# Fitting an antibody to an Mrr-like domain

How can an antibody grip a surface where acidic and basic side chains lie close together, interspersed with small alanines and aromatic rings? A charge that suits one neighbor may repel the next, and a nonpolar side chain has to match the space available. This is the problem posed by a restriction system protein from Verrucomicrobiota that contains an Mrr-like N-terminal domain.

Target sequence: MTTLHIDSLVALGAAGDFGLPLDTLLADLRRGRHRSLAQPQCEKALRDLADRSLAAPYESELGVARWRITARGRSALAEEGVG

Starting antibody Fv: VH: DVQLQESGPSLVKPSQTLSLTCSVTGDSVSIEYWSWIRKFPGNRLEYMGFVDENGKTYYNPSLKSRISITRDTSKNQYYLDLNSVTTEDTATYYCANGILQYWGQGTLVTVSA VL: DIVLTQSPATLSVTPGNSVSLSCRASQSIEFLLHWYQQKSHESPRLLIKYATNRASGIPSRFSGSGSGTDFTLSINSVETEDFGMYFCQQGYSANRTFGGGTKLEIK

Here is the predicted structure of the unmutated complex.
């Protein structure tokens, strides 16, 4: 996993079962060490994580997709030594 | 290899409850979303709902008062109950995983007097 | 509800030719669109996930593109086993919806 993948999973993990919409995740990553991150790069990172079943989209009552870490994603963070 | 198989009655009378079981092998019901989908005559697909890895459910609003999706993690099964069926509920019913990659074979359920 | 409009409803094609199938969403669904093939008396088969990613075991002649509201499934050099129904499906909202389908048939 790249640094962007790890940081994305950490942010999603901190959001718990509510998860984060894309724009909030992007903003959180930009406040950290990904200050120049563009939306297409964030989308690619999420697509990569979803393809590995480490994160998944789920739907809110407001009709905006929210991203959530999976159990497999939490295991992958543990293997990276990240809590 | 994930495998899903539907089981249950093929004929249900109007006003009764349609009850189906999905048996899952090769993955744990407790770690993913699990879905029910149906296909009406005429090739129309309808997503019915899911149960997530925390046991939370989502139901299609068109079914919301009639549908229940539950699971039994000890049997690695999840279930569909559809109450108060009519002939319009005649369809092939599928179970599938959350991203709809693994599907059961489907079971035709006919609702008739 | 997020409506997915597939066009055309029917595509007649000679094997060896290439085709494109359209799926248009009534609102942005970002990249959360999936494509399925269904042949008579079979379960749907996932072809493309997340608009662009081929599912495991899907031949490279299938490709997907698009984001937002407009999505395309392309089949290069159609083979006889490719005839059947094709559906798009959005995973953006909890009320997941399918398109009405495109029938791919031999010309």
């Amino acid at each position: 996993m790249t640094t962007l993948h790890i940081d994305s999973l950490v942010a999603l993990g901190a959001a718990g079962d509510f998860g984060l919409p894309l724009d909030t995740l992007l903003a959180d990553l930009r406040r950290g060490r990904h200050r120049s991150l563009a939306q297409p790069q964030c989308e690619k990172a999420l697509r990569d994580l979803a393809d590995r079943s480490l994160a998944a989209p789920y739907e809110s009552e407001l009709g905006v997709a929210r991203w959530r870490i999976t159990a497999r994603g939490r295991s992958a963070l543990a293997e990276e030594g990240v809590g | 290899d994930v495998q899903l198989q539907e089981s249950g009655p093929s004929l249900v009378k109007p006003s009764q409850t349609l009850s189906l079981t999905c048996s899952v092998t090769g993955d744990s019901v407790s770690i993913e979303y699990w879905s029910w989908i149906r296909k009406f005559p005429g090739n129309r697909l309808e997503y019915m709902g899911f149960v997530d890895e925390n046991g939370k459910t989502y139901y299609n609003p068109s079914l919301k008062s009639r549908i229940s999706i539950t699971r039994d993690t000890s049997k690695n099964q999840y279930y569909l109950d559809l109450n108060s069926v009519t002939t319009e509920d005649t369809a092939t019913y599928y179970c599938a995983n959350g991203i709809l990659q693994y599907w059961g074979q489907g079971t035709l359920v006919t609702v008739s007097a | 509800d997020i409506v997915l409009t597939q066009s055309p409803a029917t595509l007649s094609v000679t094997p060896g030719n290439s085709v494109s199938l359209s799926c248009r969403a009534s609102q942005s669904i970002e990249f959360l669109l999936h494509w399925y093939q269904q042949k008579s008396h079979e379960s749907p088969r996932l072809l493309i996930k997340y608009a662009t990613n081929r599912a495991s075991g899907i031949p490279s002649r299938f490709s997907g593109s698009g984001s937002g509201t407009d999505f395309t499934l392309s089949i290069n050099s159609v083979e006889t086993e490719d005839f059947g129904m094709y559906f798009c499906q959005q995973g953006y909202s909890a009320n997941r919806t399918f398109g009405g389908g495109t029938k791919l048939e031999i010309k």

Every structure and binding effect described here is predicted by computation, not measured. Numbering runs sequentially along each chain, without a standard antibody scheme. Each round modifies the best design so far, called the reference, and is compared with it.

At the start, the modelled interface rests on the light chain. Light-chain F31 and L32 lie against target W67, and light-chain Y50 meets target R47 and A50. Light-chain K49 and R96 form salt bridges with target D51 and E59, respectively.

## The heavy chain near target R72

What does heavy-chain L100→K, in CDR-H3, do to the design? It is expected to enhance affinity, and it becomes the reference. The leucine has no stable target contact, and the lysine sits near the similarly charged target R72, which hardly explains a gain. Elsewhere, however, heavy-chain D27 and E32 form salt bridges with that arginine, and heavy-chain Y33 reaches target A56. The benefit may come indirectly, from how the heavy chain settles.

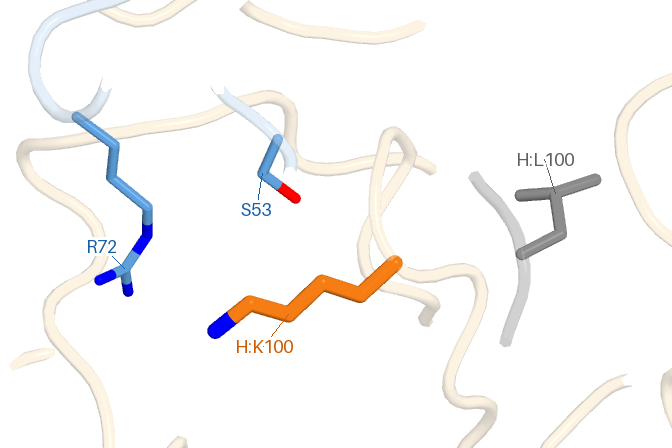
Heavy-chain L100→K near target S53 and R72, with the old binder laid onto the new pose; old side chains are gray, new ones orange and target residues blue. The close-ups each come from a single predicted structure, whose polar contacts are dashed; only those that persist from model to model count as bonds in the text.

How does heavy-chain I31→L fare in CDR-H1? It scores below the reference and is dropped. Isoleucine rests against target A71, while leucine only grazes A71 and R72. The salt bridge from heavy-chain E53 to target R74 disappears, as does a hydrogen bond from light-chain Y92 to the target A65 backbone. In this setting, moving the side chain's branch seems to disturb the fit.

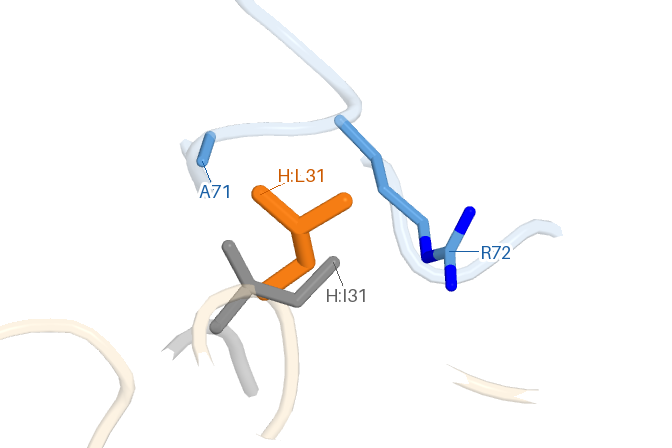
Heavy-chain I31→L beside target A71 and R72.

Next door, what follows from heavy-chain E32→G? The design scores far below the reference and is discarded. Glutamate lies along target R72 and pairs with its charge, whereas glycine can do neither and makes a loop more flexible. Either effect could matter, but the variant's position on the target is too uncertain to tell.

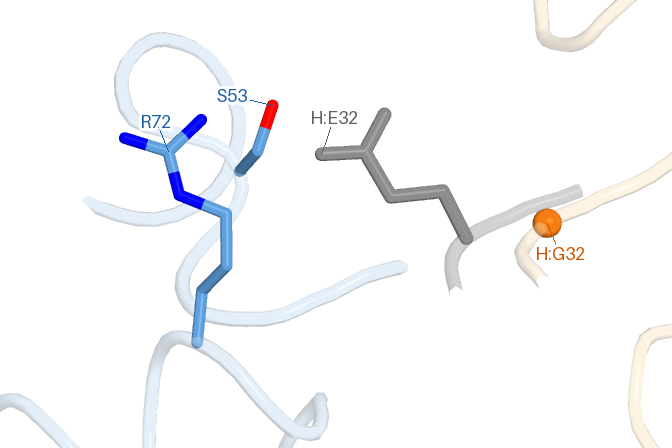
Heavy-chain E32→G with target S53 and R72.

## Both chains across the central strands and flanking helices

What if heavy-chain I31→V is combined with light-chain G91→L and A94→L in CDR-L3? The combination is predicted to bind far more weakly and is rejected. In the reference, these positions touch target A71, P57 (only lightly) and E59, respectively. The added leucines might crowd the target's strand, but no reliable binding arrangement emerges, and no single change can be blamed.

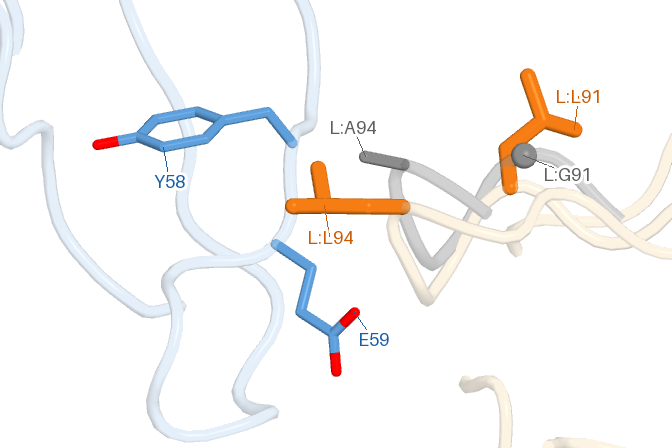
Light-chain G91→L and A94→L near target Y58 and E59.

What is the effect of light-chain N53→D in CDR-L2? Predicted affinity is about the same, so the reference stays. Asparagine skims target R47 and D51. Aspartate forms a salt bridge with the first but brings negative charge close to the second, and the effects may cancel. Meanwhile, heavy-chain E32 gains a hydrogen bond to target S53, and heavy-chain E53 loses its bridge to target R74.

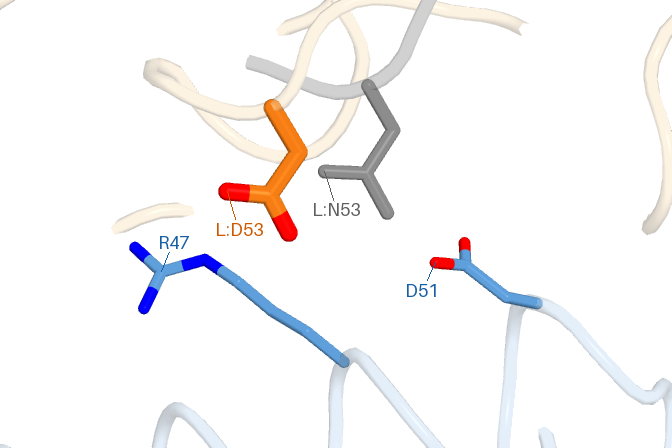
Light-chain N53→D with target R47 and D51.

How does light-chain N53→D perform together with heavy-chain Y33→F and E53→D? This design is predicted to bind far more tightly, and all three changes carry forward. In CDR-H2, the shorter acid at heavy-chain 53 trades target R74 for R68, while retaining contact with target T70 and a hydrogen bond to the A71 backbone. Heavy-chain F33 stays against target A56 but gives up tyrosine's hydrogen bond to R68.

Light-chain D53 pairs with target R47, light-chain Y50 loses its backbone hydrogen bond to that arginine, and heavy-chain I99 gains contact with target A50. Since the light-chain change is neutral alone, the heavy-chain pair probably matters, though this round cannot divide the credit.

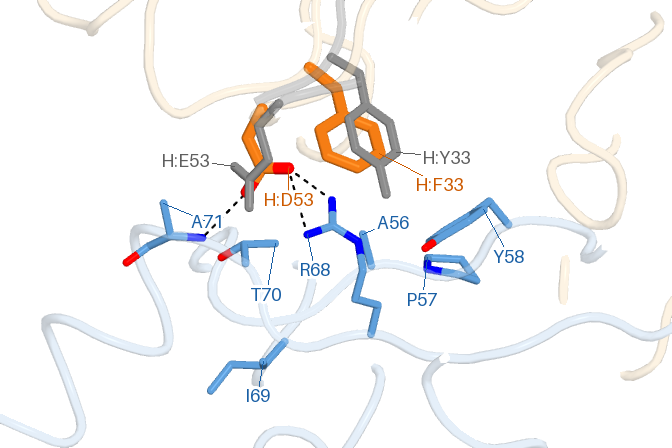
Heavy-chain Y33→F and E53→D among target A56, Y58, R68, T70 and A71.

What comes of heavy-chain S28→D and K100→T together with light-chain F31→L? They are expected to reduce affinity sharply, and none is kept. Heavy-chain S28 brushes target R72 and K100 lies near it, but neither replacement holds a target contact. In CDR-L1, phenylalanine spans target E43, R47 and W67, while leucine reaches only E43. Heavy-chain I99 also loses target A50, S53 and A56. The missing ring is a plausible cause, but its effect is not isolated.

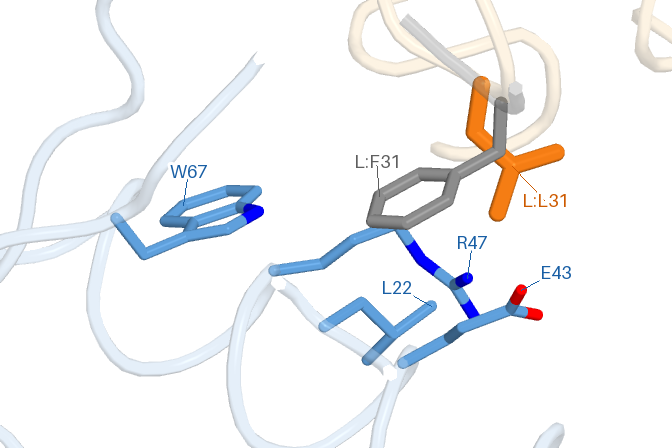
Light-chain F31→L with target L22, E43, R47 and W67.

## The heavy-chain loops from target A50 to R72

What happens with heavy-chain I99→L? It is predicted to bind more weakly, so isoleucine stays. Leucine keeps target S53 and A56 but loses A50, and light-chain D53 now sits close to the like charge of target D51. The two side chains are isomers, which suggests that shape matters against these small residues.

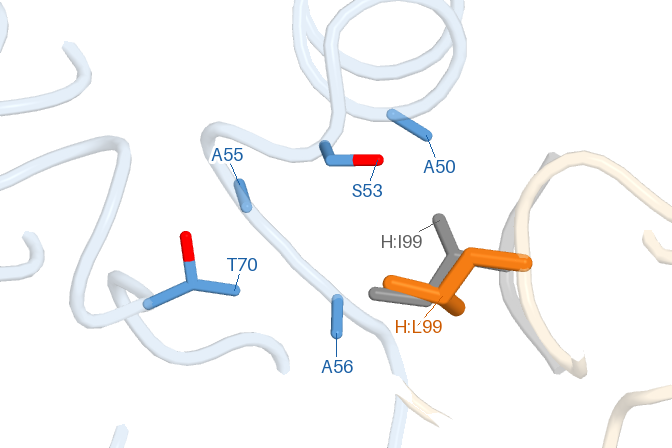
Heavy-chain I99→L near target A50, S53 and A56.

How does heavy-chain I31→L fare on the present reference? It scores above it and is adopted. Isoleucine now touches target A71 and R72, while leucine rests against R72 alone, so the contacts do not explain the gain. This same change scores below the earlier reference in round 2. Its value apparently depends on its surroundings, which now include heavy-chain F33 and D53.

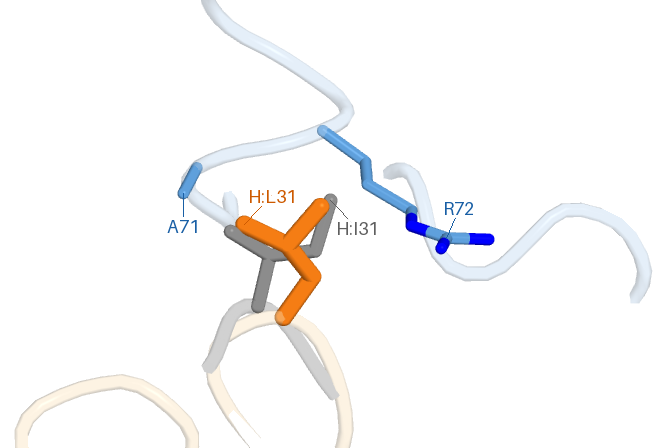
Heavy-chain I31→L with target A71 and R72.

Where does heavy-chain F50→R, in CDR-H2, leave the design? It scores level with the reference and is not retained. Phenylalanine has no lasting target contact here, and arginine only brushes target Y58. Heavy-chain F33 picks up target Y58 and R68, and heavy-chain D52 hydrogen-bonds to target Y58, yet these additions bring no net predicted benefit.

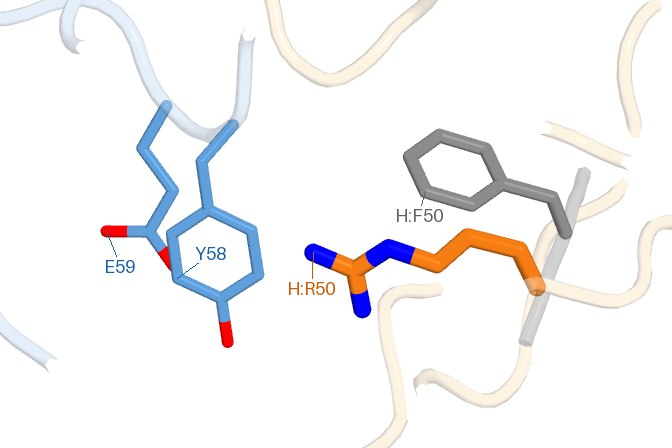
Heavy-chain F50→R near target Y58 and E59.

And heavy-chain N54→D, in the same loop? Expected affinity is essentially unchanged, and asparagine remains. The amide makes glancing contact with target D17 and R68, while the acid forms a salt bridge with R68 but lies close to D17. As at light-chain 53, repulsion may offset attraction.

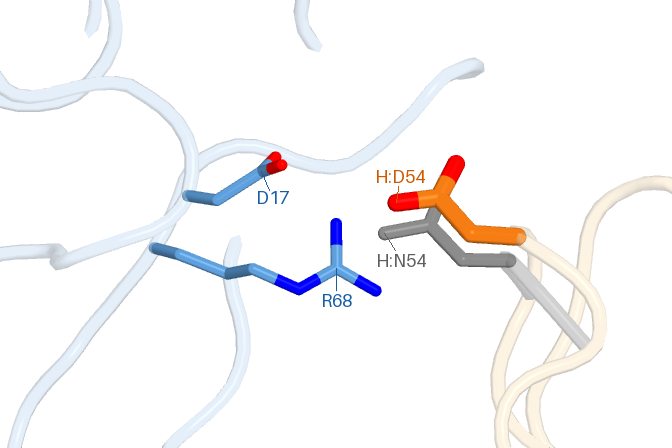
Heavy-chain N54→D with target D17 and R68.

What does heavy-chain F33→S do? It is expected to reduce affinity greatly and is set aside. Phenylalanine leans on target A56, but serine makes no persistent contact. Heavy-chain I99 loses target A50, S53 and A56 as well, suggesting that nonpolar bulk at position 33 supports the neighboring loop's fit.

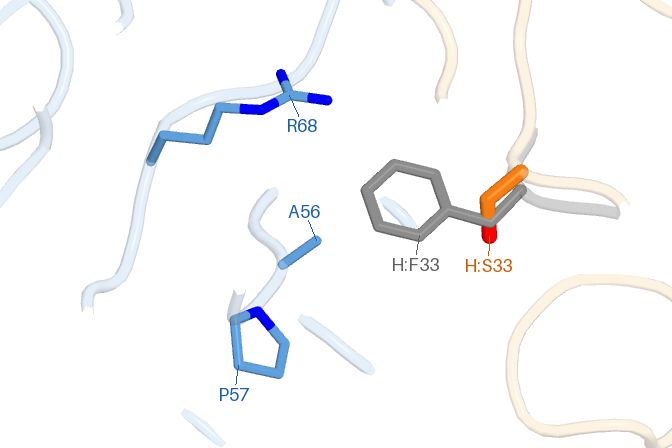
Heavy-chain F33→S near target A56, P57 and R68.

## The light-chain edges and heavy-chain CDR-H2

What is the result of light-chain D53→Q? It scores about the same as the reference, which keeps its aspartate. Glutamine replaces the salt bridge to target R47 and the repulsion from target D51 with hydrogen bonds to both. Asparagine, aspartate and glutamine therefore all seem acceptable beside this pair of opposite charges.

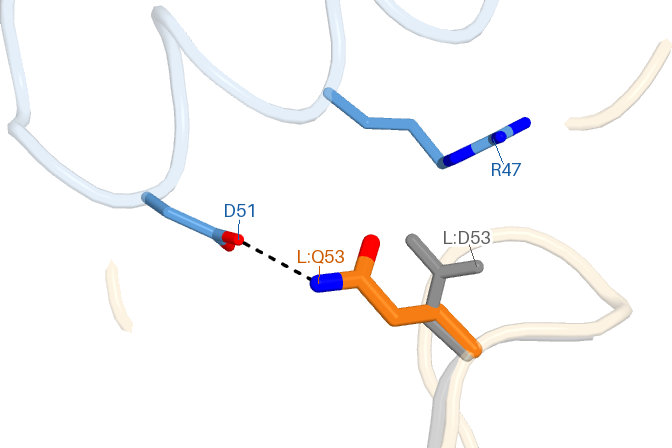
Light-chain D53→Q with target R47 and D51.

How about light-chain S93→D in CDR-L3? The variant is predicted to bind more tightly and takes over as the reference. Serine only skims target E59, whereas aspartate settles against target S60. Across the interface, heavy-chain F33 gains target Y58 and R68, and heavy-chain Y58 meets the target's own Y58. The new acid forms no salt bridge, so the gain may reflect better seating of both chains.

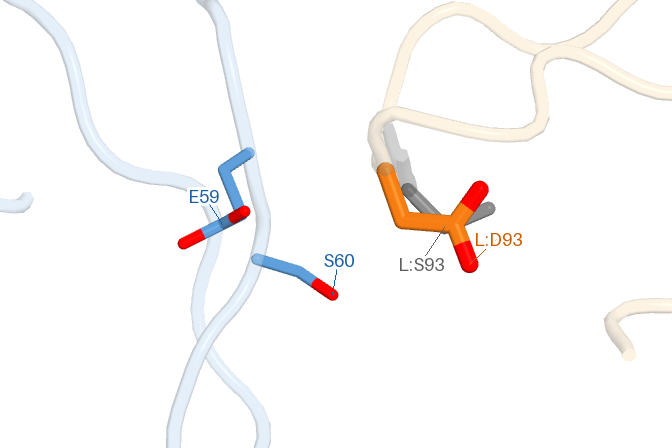
Light-chain S93→D beside target E59 and S60.

What follows from D53→Q on the heavy chain? The design scores far below the reference and is discarded. Aspartate pairs with target R68, rests against T70 and hydrogen-bonds to the A71 backbone. The longer, neutral glutamine only grazes target Y58, I69, T70 and A71. The antibody shifts, with heavy-chain E32 losing its snug contact with target R72 and heavy-chain F33 leaving target A56 and R68. A short acid appears to help hold this region in place.

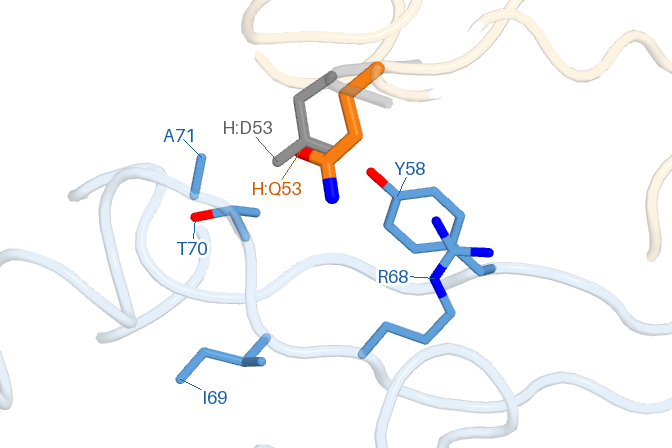
Heavy-chain D53→Q among target Y58, R68, I69, T70 and A71.

How does light-chain E30→W, in CDR-L1, compare? It is expected to reduce affinity and is not kept. Tryptophan covers target L22, V64 and A65, but glutamate's hydrogen bond to the A65 backbone goes. Light-chain Y92 takes up that backbone and touches target G63. However, light-chain D93 leaves target S60, light-chain R96 loses its hydrogen bond to the target P57 backbone, and heavy-chain F33 loses target R68. The large ring may gain local contact at the expense of the wider fit.

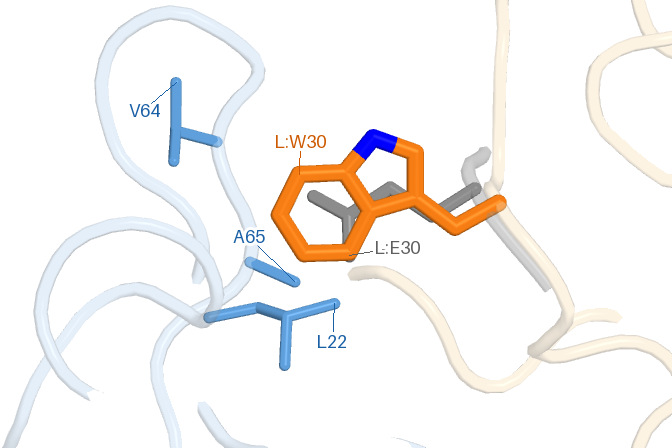
Light-chain E30→W near target L22, V64 and A65.

## The patch around target A56, Y58 and R68

What does heavy-chain F33→L bring? Predicted affinity holds about steady, and phenylalanine stays. The ring touches target A56, Y58 and R68, while leucine keeps only Y58. Heavy-chain D52 and D53 gain contacts with target Y58, although D53 loses its bridge to target R68 and heavy-chain N54 its hydrogen bond to target D17. The rearrangement seems to compensate, so an aromatic ring is apparently optional.

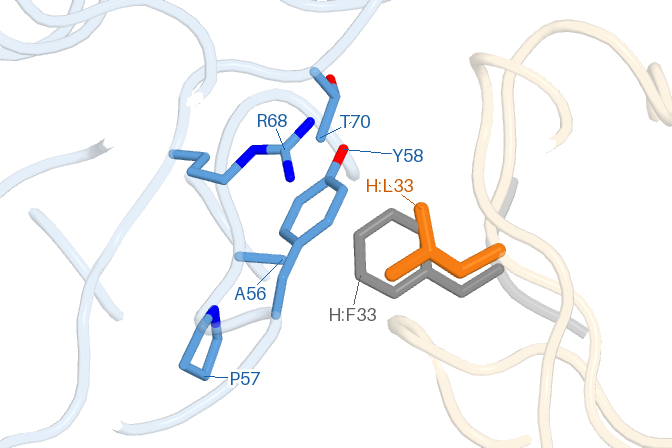
Heavy-chain F33→L near target A56, Y58 and R68.

And what of heavy-chain F33→Y, which restores the starting residue? It is predicted to bind more weakly and is dropped. Tyrosine keeps target A56 but loses Y58 and R68, and light-chain E30 loses its hydrogen bond to the target A65 backbone. The added hydroxyl seems to fit poorly, which supports a contribution from Y33→F in round 6.

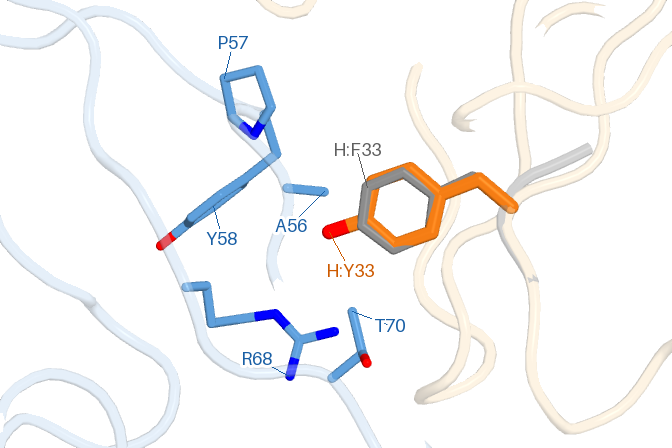
Heavy-chain F33→Y near target A56, Y58 and R68.

## The whole interface

The best design is the reference from round 14, carrying heavy-chain I31→L, Y33→F, E53→D and L100→K with light-chain N53→D and S93→D. It scores far above the start, and its interface is predicted with confidence.

Final antibody Fv: VH: DVQLQESGPSLVKPSQTLSLTCSVTGDSVSLEFWSWIRKFPGNRLEYMGFVDDNGKTYYNPSLKSRISITRDTSKNQYYLDLNSVTTEDTATYYCANGIKQYWGQGTLVTVSA VL: DIVLTQSPATLSVTPGNSVSLSCRASQSIEFLLHWYQQKSHESPRLLIKYATDRASGIPSRFSGSGSGTDFTLSINSVETEDFGMYFCQQGYDANRTFGGGTKLEIK

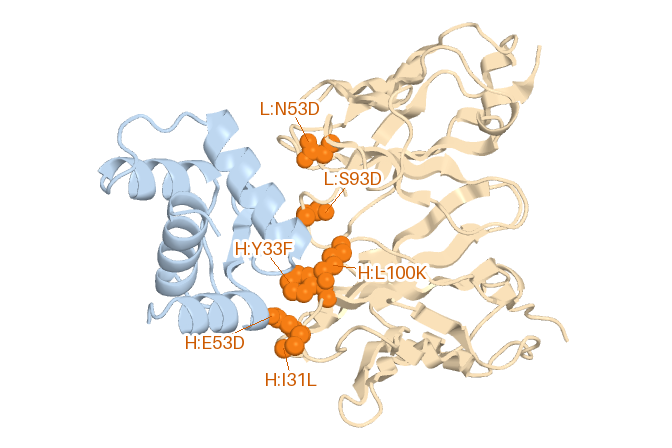
The final complex, with the target pale blue, the antibody pale orange and side chains that differ from the start as orange spheres.

What does this target want from a binder? The predictions favor acids facing its arginines: heavy-chain D27 and E32 at target R72, and heavy-chain D52 and D53 at target R68. Of these, E32 and D53 are tested directly, and replacing them with glycine and glutamine, respectively, carries a large predicted cost.

They also favor well-fitted nonpolar side chains: phenylalanine or leucine at heavy-chain 33, and isoleucine at heavy-chain 99 against target A50, S53 and A56. Light-chain F31 and L32 cover target W67, though neither is tested alone. Heavy-chain K100 and light-chain D93 appear to help indirectly, and heavy-chain L31 helps only in the later setting.

The predictions argue against serine or tyrosine at heavy-chain 33 and tryptophan at light-chain 30, and they urge caution about enlarging light-chain 91 and 94. Where the target pairs opposite charges, at R47 and D51 or at D17 and R68, swapping an amide for an acid offers little expected gain on its own.